Designing a nanobody against the chaperone modulatory protein CbpM

The target is CbpM from Halioglobus sp.: MAELVLSISTQELCQYQELSQHLIVEIVEHGIAQPVEGKDFVNWVFDTGSVRWLKKAVRLHYDLELDWIAVATVIELLQENESLRKKNQCLEQQLNRFSDR

The starting nanobody, numbered sequentially along the chain: EVQLQASGGGLVQAGGSLRLSCAASGSISDFLRIAWYRQSPGKERELVAKSVAGIPSYADSVKGRFTISNDAAKNTVDLQMNSLKPEDTAVYYCNAGPFGRSRYYFDLDDVWGQGTQVTVSS

Co-folded model of the target and the binder:
Amino acid sequence: MAELVLSISTQELCQYQELSQHLIVEIVEHGIAQPVEGKDFVNWVFDTGSVRWLKKAVRLHYDLELDWIAVATVIELLQENESLRKKNQCLEQQLNRFSDR
Amino acid sequence: EVQLQASGGGLVQAGGSLRLSCAASGSISDFLRIAWYRQSPGKERELVAKSVAGIPSYADSVKGRFTISNDAAKNTVDLQMNSLKPEDTAVYYCNAGPFGRSRYYFDLDDVWGQGTQVTVSS
Repeated sequence: MAELVLSISTQELCQYQELSQHLIVEIVEHGIAQPVEGKDFVNWVFDTGSVRWLKKAVRLHYDLELDWIAVATVIELLQENESLRKKNQCLEQQLNRFSDR
Repeated sequence: EVQLQASGGGLVQAGGSLRLSCAASGSISDFLRIAWYRQSPGKERELVAKSVAGIPSYADSVKGRFTISNDAAKNTVDLQMNSLKPEDTAVYYCNAGPFGRSRYYFDLDDVWGQGTQVTVSS
């Protein structure tokens, strides 16, 4: 079986990303990020792409003094914005290919 | 549909101990959060303790005296209450959720059990 090692454990998040246990729990409790595996904290595993969102949530909470519900809303909007920008870029590339001919 | 059952209440002298249990008809490990609330006469229901993904936290009024723990073998979340005081007298409720919760619904998906009376005499 080919394994894609695209995951990070909560232990690794605490050790290497300077995220406290309390912060990770708050982020998950408010739906800002979800583990891809595990039913409890010690067994949680996250997609490595989630690390930037976890860290951004902590920054929003402390730098802007947002409560976690507000952080969750902002993160959701940022994620949607990123998705829409990527789709727009893809559509523009398709249009440019046709207009060059 | 998951049902919760709280048990273990009773009458106890101040300084004594009780252990409450919250049993579920489904797997308790499937819930992100299990919590214990209490409601004293004339007061609003208040959070006592919660376990989010196995990580406990406590209200200041019970910290150091109460311990929340999961018992996977019994499929329960227990609340060990030590050094009980008359002000701990209340109906205690267990609550579970959110699991699979949409981030748009802040107060939905909670499941509540029937309460269990704890009475602490002086």

All structures and binding outcomes here are computed predictions, not lab measurements.

Trial 1 makes K50H and A53K in the binder's CDR2. The starting design has no reliable placement on the target, so neither old residue has contacts to describe. The variant is a weaker predicted binder than the start, which remains the working design. Its placement is also uncertain, leaving the decline unexplained.

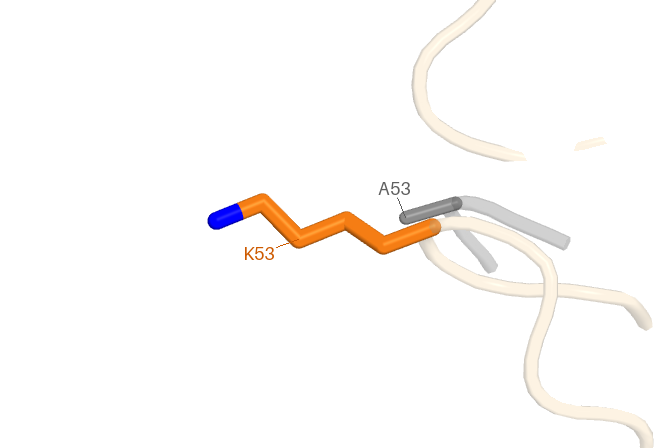
A53K, with the old binder laid onto the new pose and no target residue near enough to draw; close-ups show old side chains in gray, new ones in orange and target residues in blue. Here and below, any dashes link polar atoms that lie close in one sampled model; the text goes by what most predictions agree on, which may be fewer bonds.

Trial 2 combines A53K and I55T in CDR2 with F106I in CDR3, again with no known contacts. When these are introduced, predicted binding declines. No dependable pose emerges to show which change is responsible.

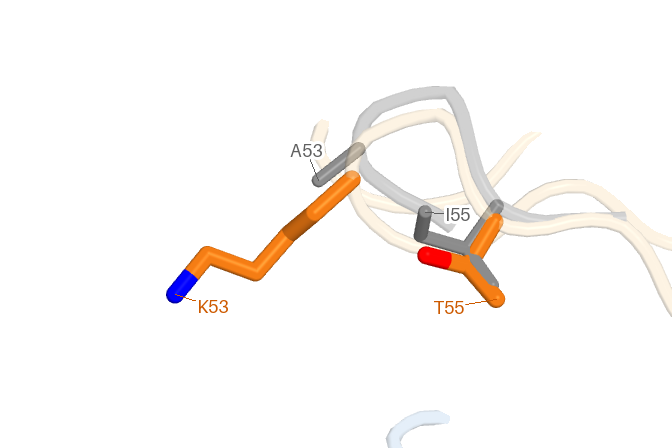
A53K and I55T, with the old binder laid onto the new pose and no target residue in drawing range.

Trial 3 tries S29A in CDR1 with R103I and F106P in CDR3. With these in place, modelled binding is weaker than for the working design. The loop gives up a charge and an aromatic ring, but the pose is too uncertain to say whether either matters.

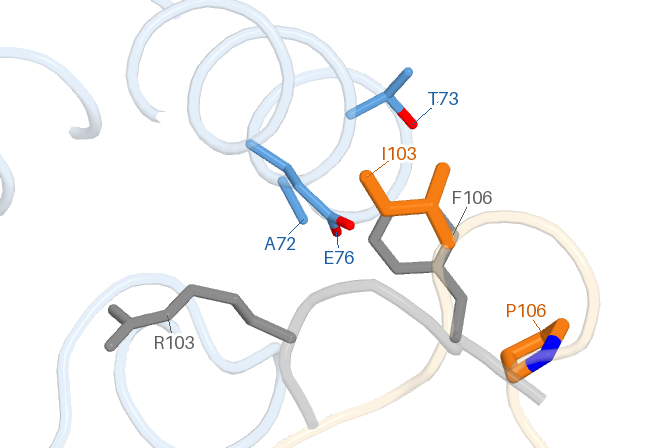
R103I and F106P near target Ala72, Thr73 and Glu76, with the old binder laid onto the new pose.

Trial 4 makes V52E and A53L in CDR2 and Y104W in CDR3, still on the starting sequence. This variant is predicted to be a weaker binder. It too lacks a trustworthy pose, so contacts offer no explanation.

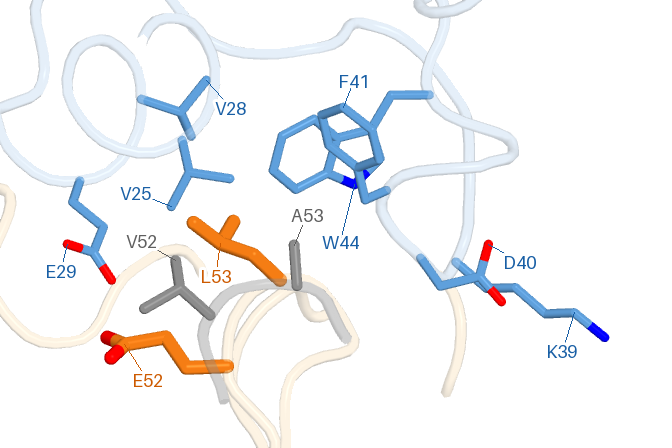
A53L and V52E near target Val25, Glu29, Phe41 and Trp44.

Trial 5 shrinks two side chains with no established contacts, through A53G in CDR2 and R101S in CDR3. When they go in, predicted binding improves greatly, and this becomes the working design. A defined pose appears, in which the backbone of binder Gly53 hydrogen bonds to the backbone of target Phe41, while binder Ser101 just grazes target Gln34. Having no side chain, glycine may let the two backbones approach closely, though the trial does not separate the two changes.

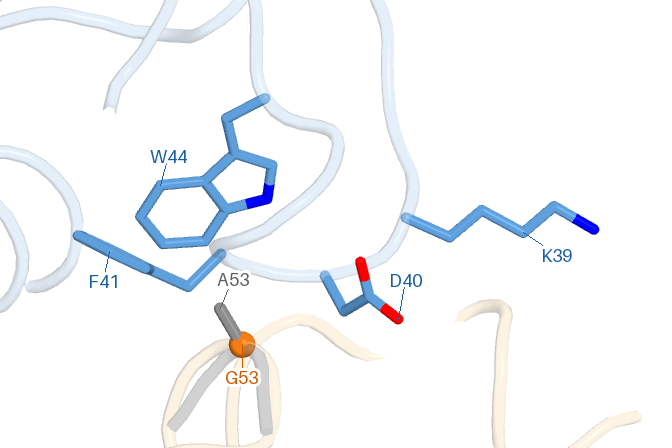
A53G beside target Lys39, Asp40, Phe41 and Trp44.

Trial 6 makes G97R and F99W in CDR3. Binder Gly97 has no consistent contact, and Phe99 rests on target Pro35. With both changes, predicted binding is stronger, and both are carried forward. Binder Trp99 spans target Val28, Pro35, Lys39 and Trp44, while Arg97 only brushes target Glu29. Elsewhere, binder Arg103 gains packing against target Glu76, and binder Leu32 leaves target Trp44. The larger ring plausibly helps by covering more of a mostly nonpolar patch, although Arg97 may contribute.

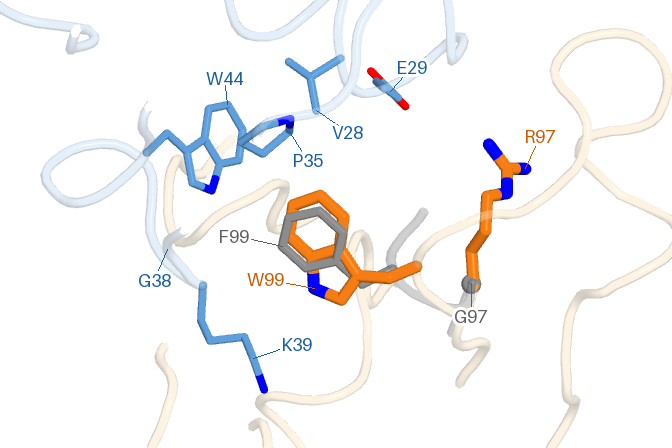
F99W and G97R with target Val28, Glu29, Pro35, Lys39 and Trp44.

Trial 7 pairs G53V with R103I. Binder Gly53 makes the backbone bond to target Phe41, and binder Arg103 forms a salt bridge with target Glu76 and hydrogen bonds to target Gln79 and the Gly31 backbone. Set against the working design, the variant is a far weaker predicted binder. The defined pose is lost. Valine could crowd the backbone contact, and isoleucine cannot replace arginine's polar bonds, so either may be at fault.

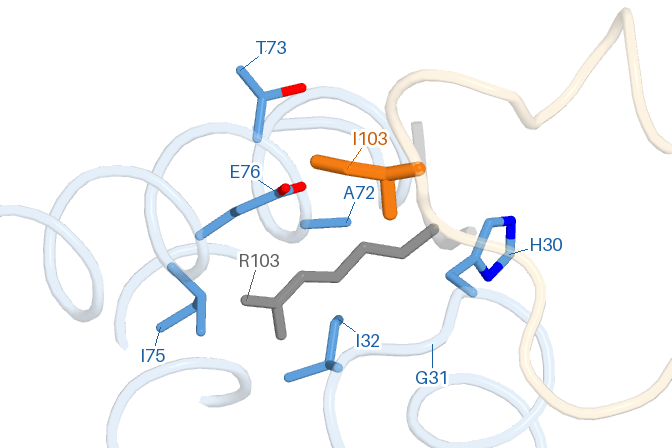
R103I among target His30, Gly31, Ala72 and Glu76.

Trial 8 makes L32R in CDR1 and I55V. Binder Leu32 touches target Val28, and binder Ile55 lies against target Gln21, Val25 and Phe41. When these are introduced, predicted binding holds steady, and neither is kept. Val55 retains the same partners, and Arg32 hydrogen bonds to the backbone of target Glu29. Binder Trp99 trades target Lys39 for Gln34, while binder Asp30 loses its salt bridge to Lys39 and binder Tyr104 its hydrogen bond to target Glu76. Gains and losses may cancel.

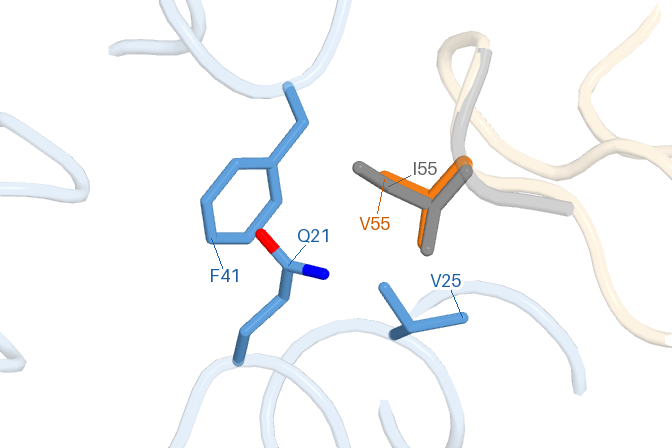
I55V against target Gln21, Val25 and Phe41.

Trial 9 tries R103K and Y104F, where both old residues make polar contacts with target Glu76. With these in place, modelled binding is about the same, so the working design stands. Binder Lys103 keeps the bond to target Gly31 and still touches Glu76, but lacks the salt bridge and the bond to target Gln79. Binder Phe104 settles on target Ala72. The lost polar bonds appear dispensable here.

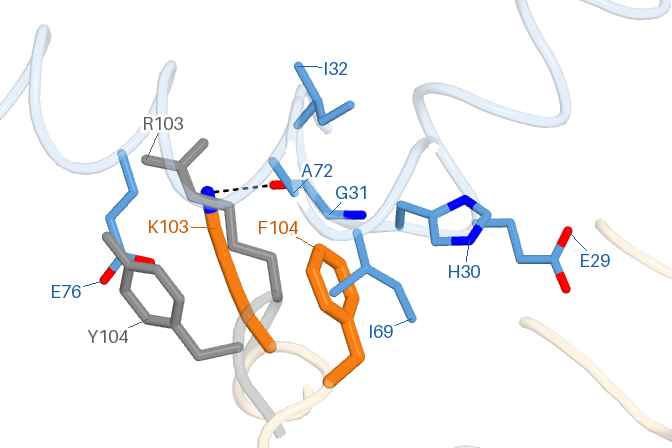
R103K and Y104F with target Gly31, Ala72 and Glu76.

Trial 10 makes G53A and I55L, at two binder positions that meet target Phe41. The variant is predicted to bind far more weakly than the working design, and it has no reliable pose. Alanine restores the starting residue, suggesting that even a methyl group obstructs the backbone approach, though leucine's different branching could also hurt.

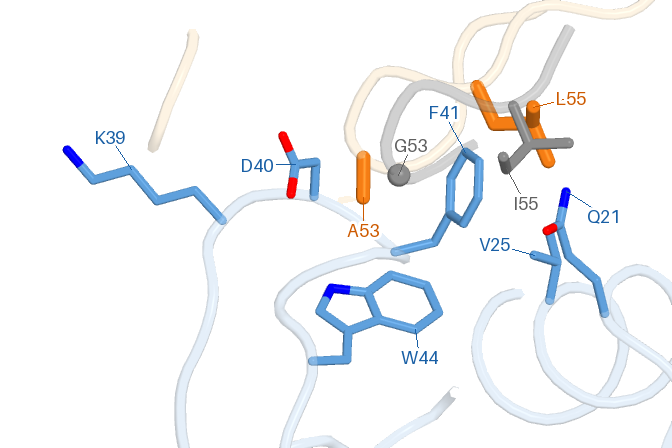
G53A and I55L near target Gln21, Val25, Phe41 and Trp44.

Trial 11 combines R33Y in CDR1 with V52I and I55A. Binder Arg33 forms a salt bridge with target Glu29, while binder Val52 and Ile55 together cover target Gln21, Val25, Glu29 and Phe41. When all three go in, predicted binding declines sharply. The pose becomes uncertain. Losing the charge pair and shortening a nonpolar side chain are both plausible causes.

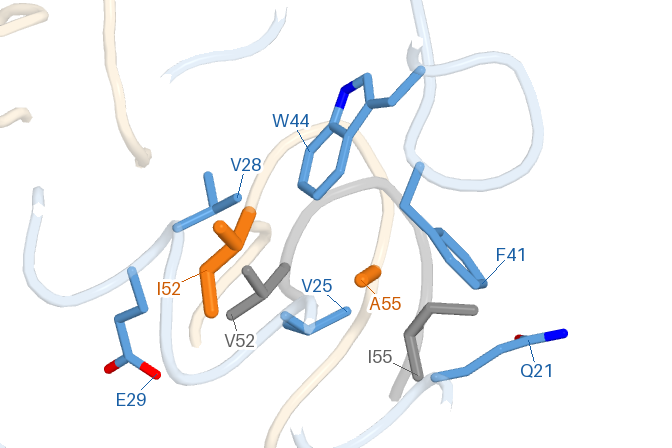
V52I and I55A near target Gln21, Val25, Glu29 and Phe41.

Trial 12 makes R33F and Y104D, replacing the binder's partners for target Glu29 and Glu76 respectively. With these in place, expected binding is far weaker. Phe33 still touches Glu29 but cannot pair with its charge, Asp104 hardly reaches Glu76, and binder Asp30 loses its salt bridge to target Lys39. Removing a positive charge and adding a negative one probably suits this acidic surface poorly.

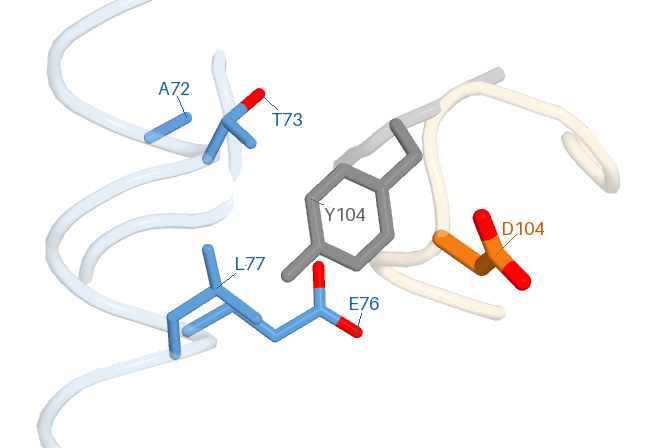
Y104D near target Ala72, Thr73, Glu76 and Leu77.

Trial 13 tries S29D and R33L. Binder Ser29 skims target Lys39, and Arg33 pairs with target Glu29. This variant is a weaker predicted binder than the working design. Asp29 gains no salt bridge to Lys39, and Leu33 merely rests against Glu29. Binder Tyr105 picks up target Ile69, but binder Asp30 loses its bridge to Lys39 and binder Lys50 its packing on Glu29. Nonpolar contact seems a poor substitute for the arginine's charge.

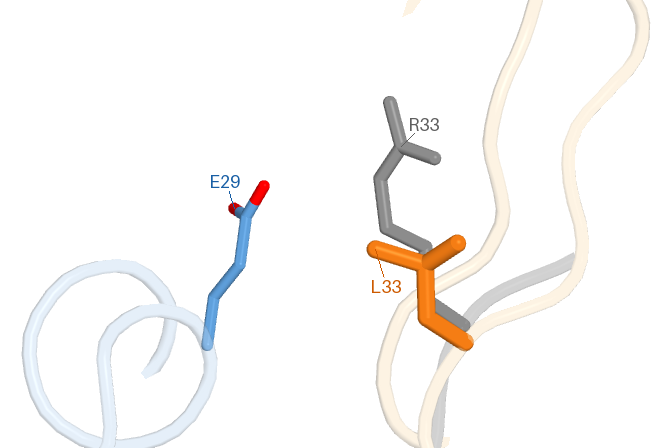
R33L beside target Glu29.

Trial 14 makes S29T and Y104W, where the serine lightly touches target Lys39 and the tyrosine hydrogen bonds to target Glu76. When these are introduced, computed binding holds steady, and neither is adopted. Binder Thr29 sits against Lys39, while Trp104 has no lasting target contact. The tyrosine's contacts probably matter little, unless threonine makes up for them.

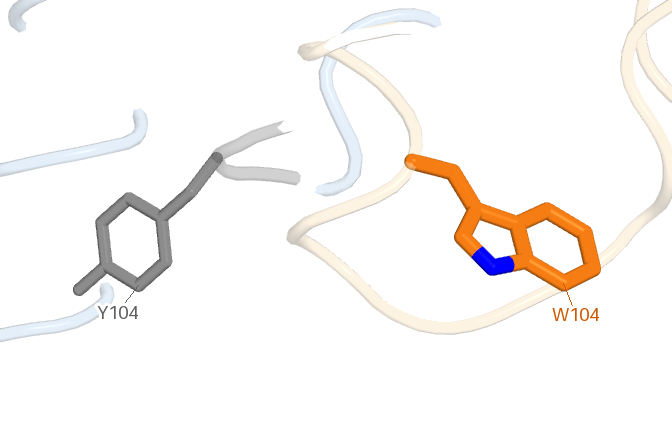
Y104W, with the old binder laid onto the new pose and no target residue close enough to show.

Trial 15 combines G53S, G100E and R103Q. Binder Gly53 bonds to target Phe41, Gly100 grazes target Gln34, and Arg103 engages target Gly31, Glu76 and Gln79. With these changes, predicted binding is far weaker. No dependable pose remains, as with every residue other than glycine tried at position 53. The shift toward negative charge in CDR3 may add to the cost.

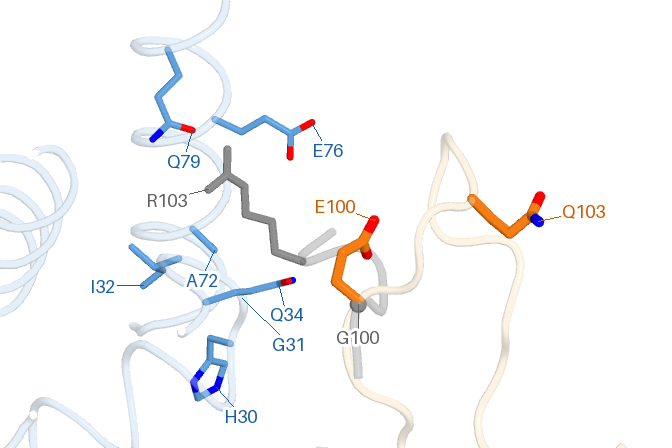
R103Q and G100E near target Gly31, Gln34, Glu76 and Gln79, with the variant laid onto the earlier design's pose.

Trial 16 makes R33G and Y104F, at the residues facing target Glu29 and Glu76. The variant is modelled as a weaker binder than the working design. Binder Gly33 makes no consistent contact, while Phe104 lies on target Thr73 and Glu76. Since phenylalanine is tolerated in trial 9, the missing salt bridge at position 33 is the likelier cause.

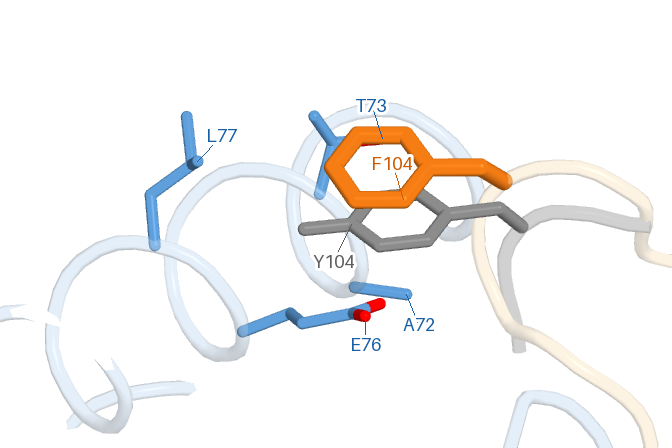
Y104F with target Ala72, Thr73, Glu76 and Leu77.

Trial 17 tries S29L, V52I and R103G. Binder Ser29 brushes target Lys39, Val52 touches target Val25 and Glu29, and Arg103 reaches target Gly31, Glu76 and Gln79. When these go in, predicted binding declines. Leu29 and Ile52 keep the old contacts, but Gly103 only skims target His30 and Glu76, and binder Tyr104 loses its hydrogen bond. That points to the loss of the long, positive side chain.

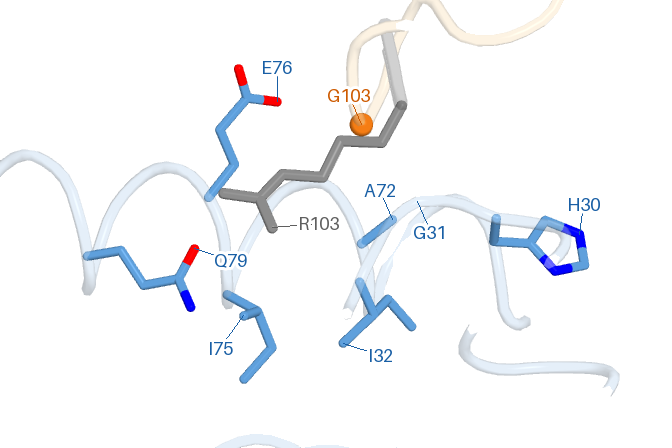
R103G among target His30, Gly31, Glu76 and Gln79.

Trial 18 combines L32R with Y105P and F106M. Binder Leu32 touches target Val28, Tyr105 has no steady partner, and Phe106 rests on target His30 and Ile69. With these in place, predicted binding is stronger, and all three are kept. Arg32 lies against target Glu29 and bonds to its backbone, Met106 retains His30, and Pro105 makes no regular contact. Binder Tyr104 gives up its bond to target Glu76 and moves onto Ile69, Trp99 trades target Lys39 for Gln34, and binder Asp30 loses its salt bridge. L32R brings no net gain alongside I55V in trial 8, so reshaping of CDR3 may matter here, but no change is isolated.

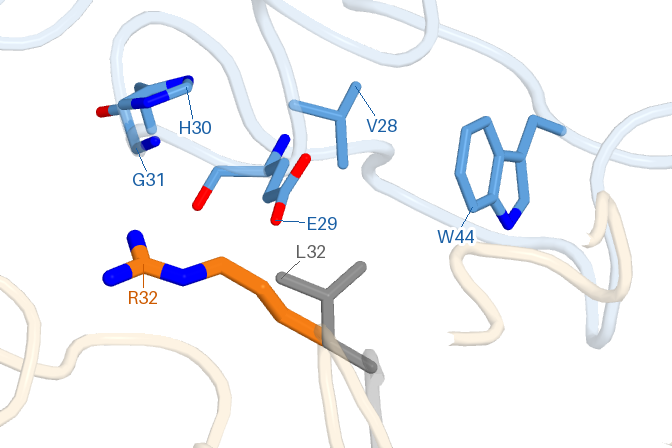
L32R with target Val28, Glu29, His30, Gly31 and Trp44.

The best design overall comes from trial 18 and carries L32R, A53G, G97R, F99W, R101S, Y105P and F106M. It is predicted to bind far better than the start, with moderate confidence in the modelled interface.

Its sequence is: EVQLQASGGGLVQAGGSLRLSCAASGSISDFRRIAWYRQSPGKERELVAKSVGGIPSYADSVKGRFTISNDAAKNTVDLQMNSLKPEDTAVYYCNARPWGSSRYPMDLDDVWGQGTQVTVSS

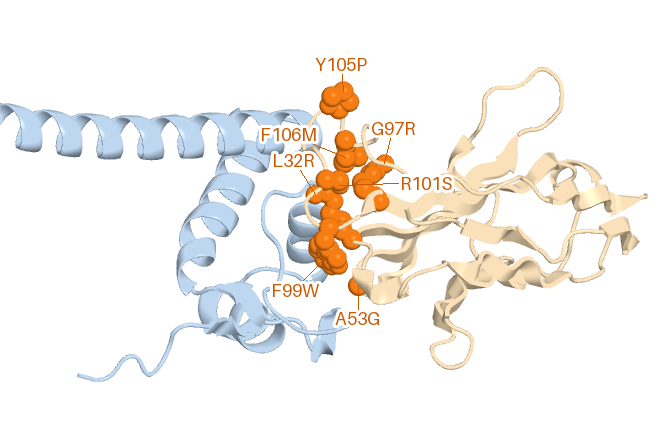
The whole final complex, with the target in pale blue, the binder in pale orange and side chains that differ from the start as orange spheres.

For this target, the predictions favor glycine at binder position 53, where the backbone meets target Phe41, with branched nonpolar residues at 52 and 55 over target Val25. They favor positive charge around target Glu29, which takes salt bridges from binder Arg33 and Lys50 and a backbone hydrogen bond from binder Arg32. In CDR3, they favor a broad aromatic ring at 99 across target Val28, Pro35 and Trp44, and arginine or lysine at 103 to reach target Gly31 and Glu76. Position 104 accepts different aromatic residues, and a nonpolar residue at 106 covers target His30.

They argue against any side chain at 53, removing the positive charge at 33 or 103, and probably adding acidic residues near target Glu76. Every trial changes several residues at once, so the firmest lessons are the recurring ones: keep binder Gly53 and Arg33.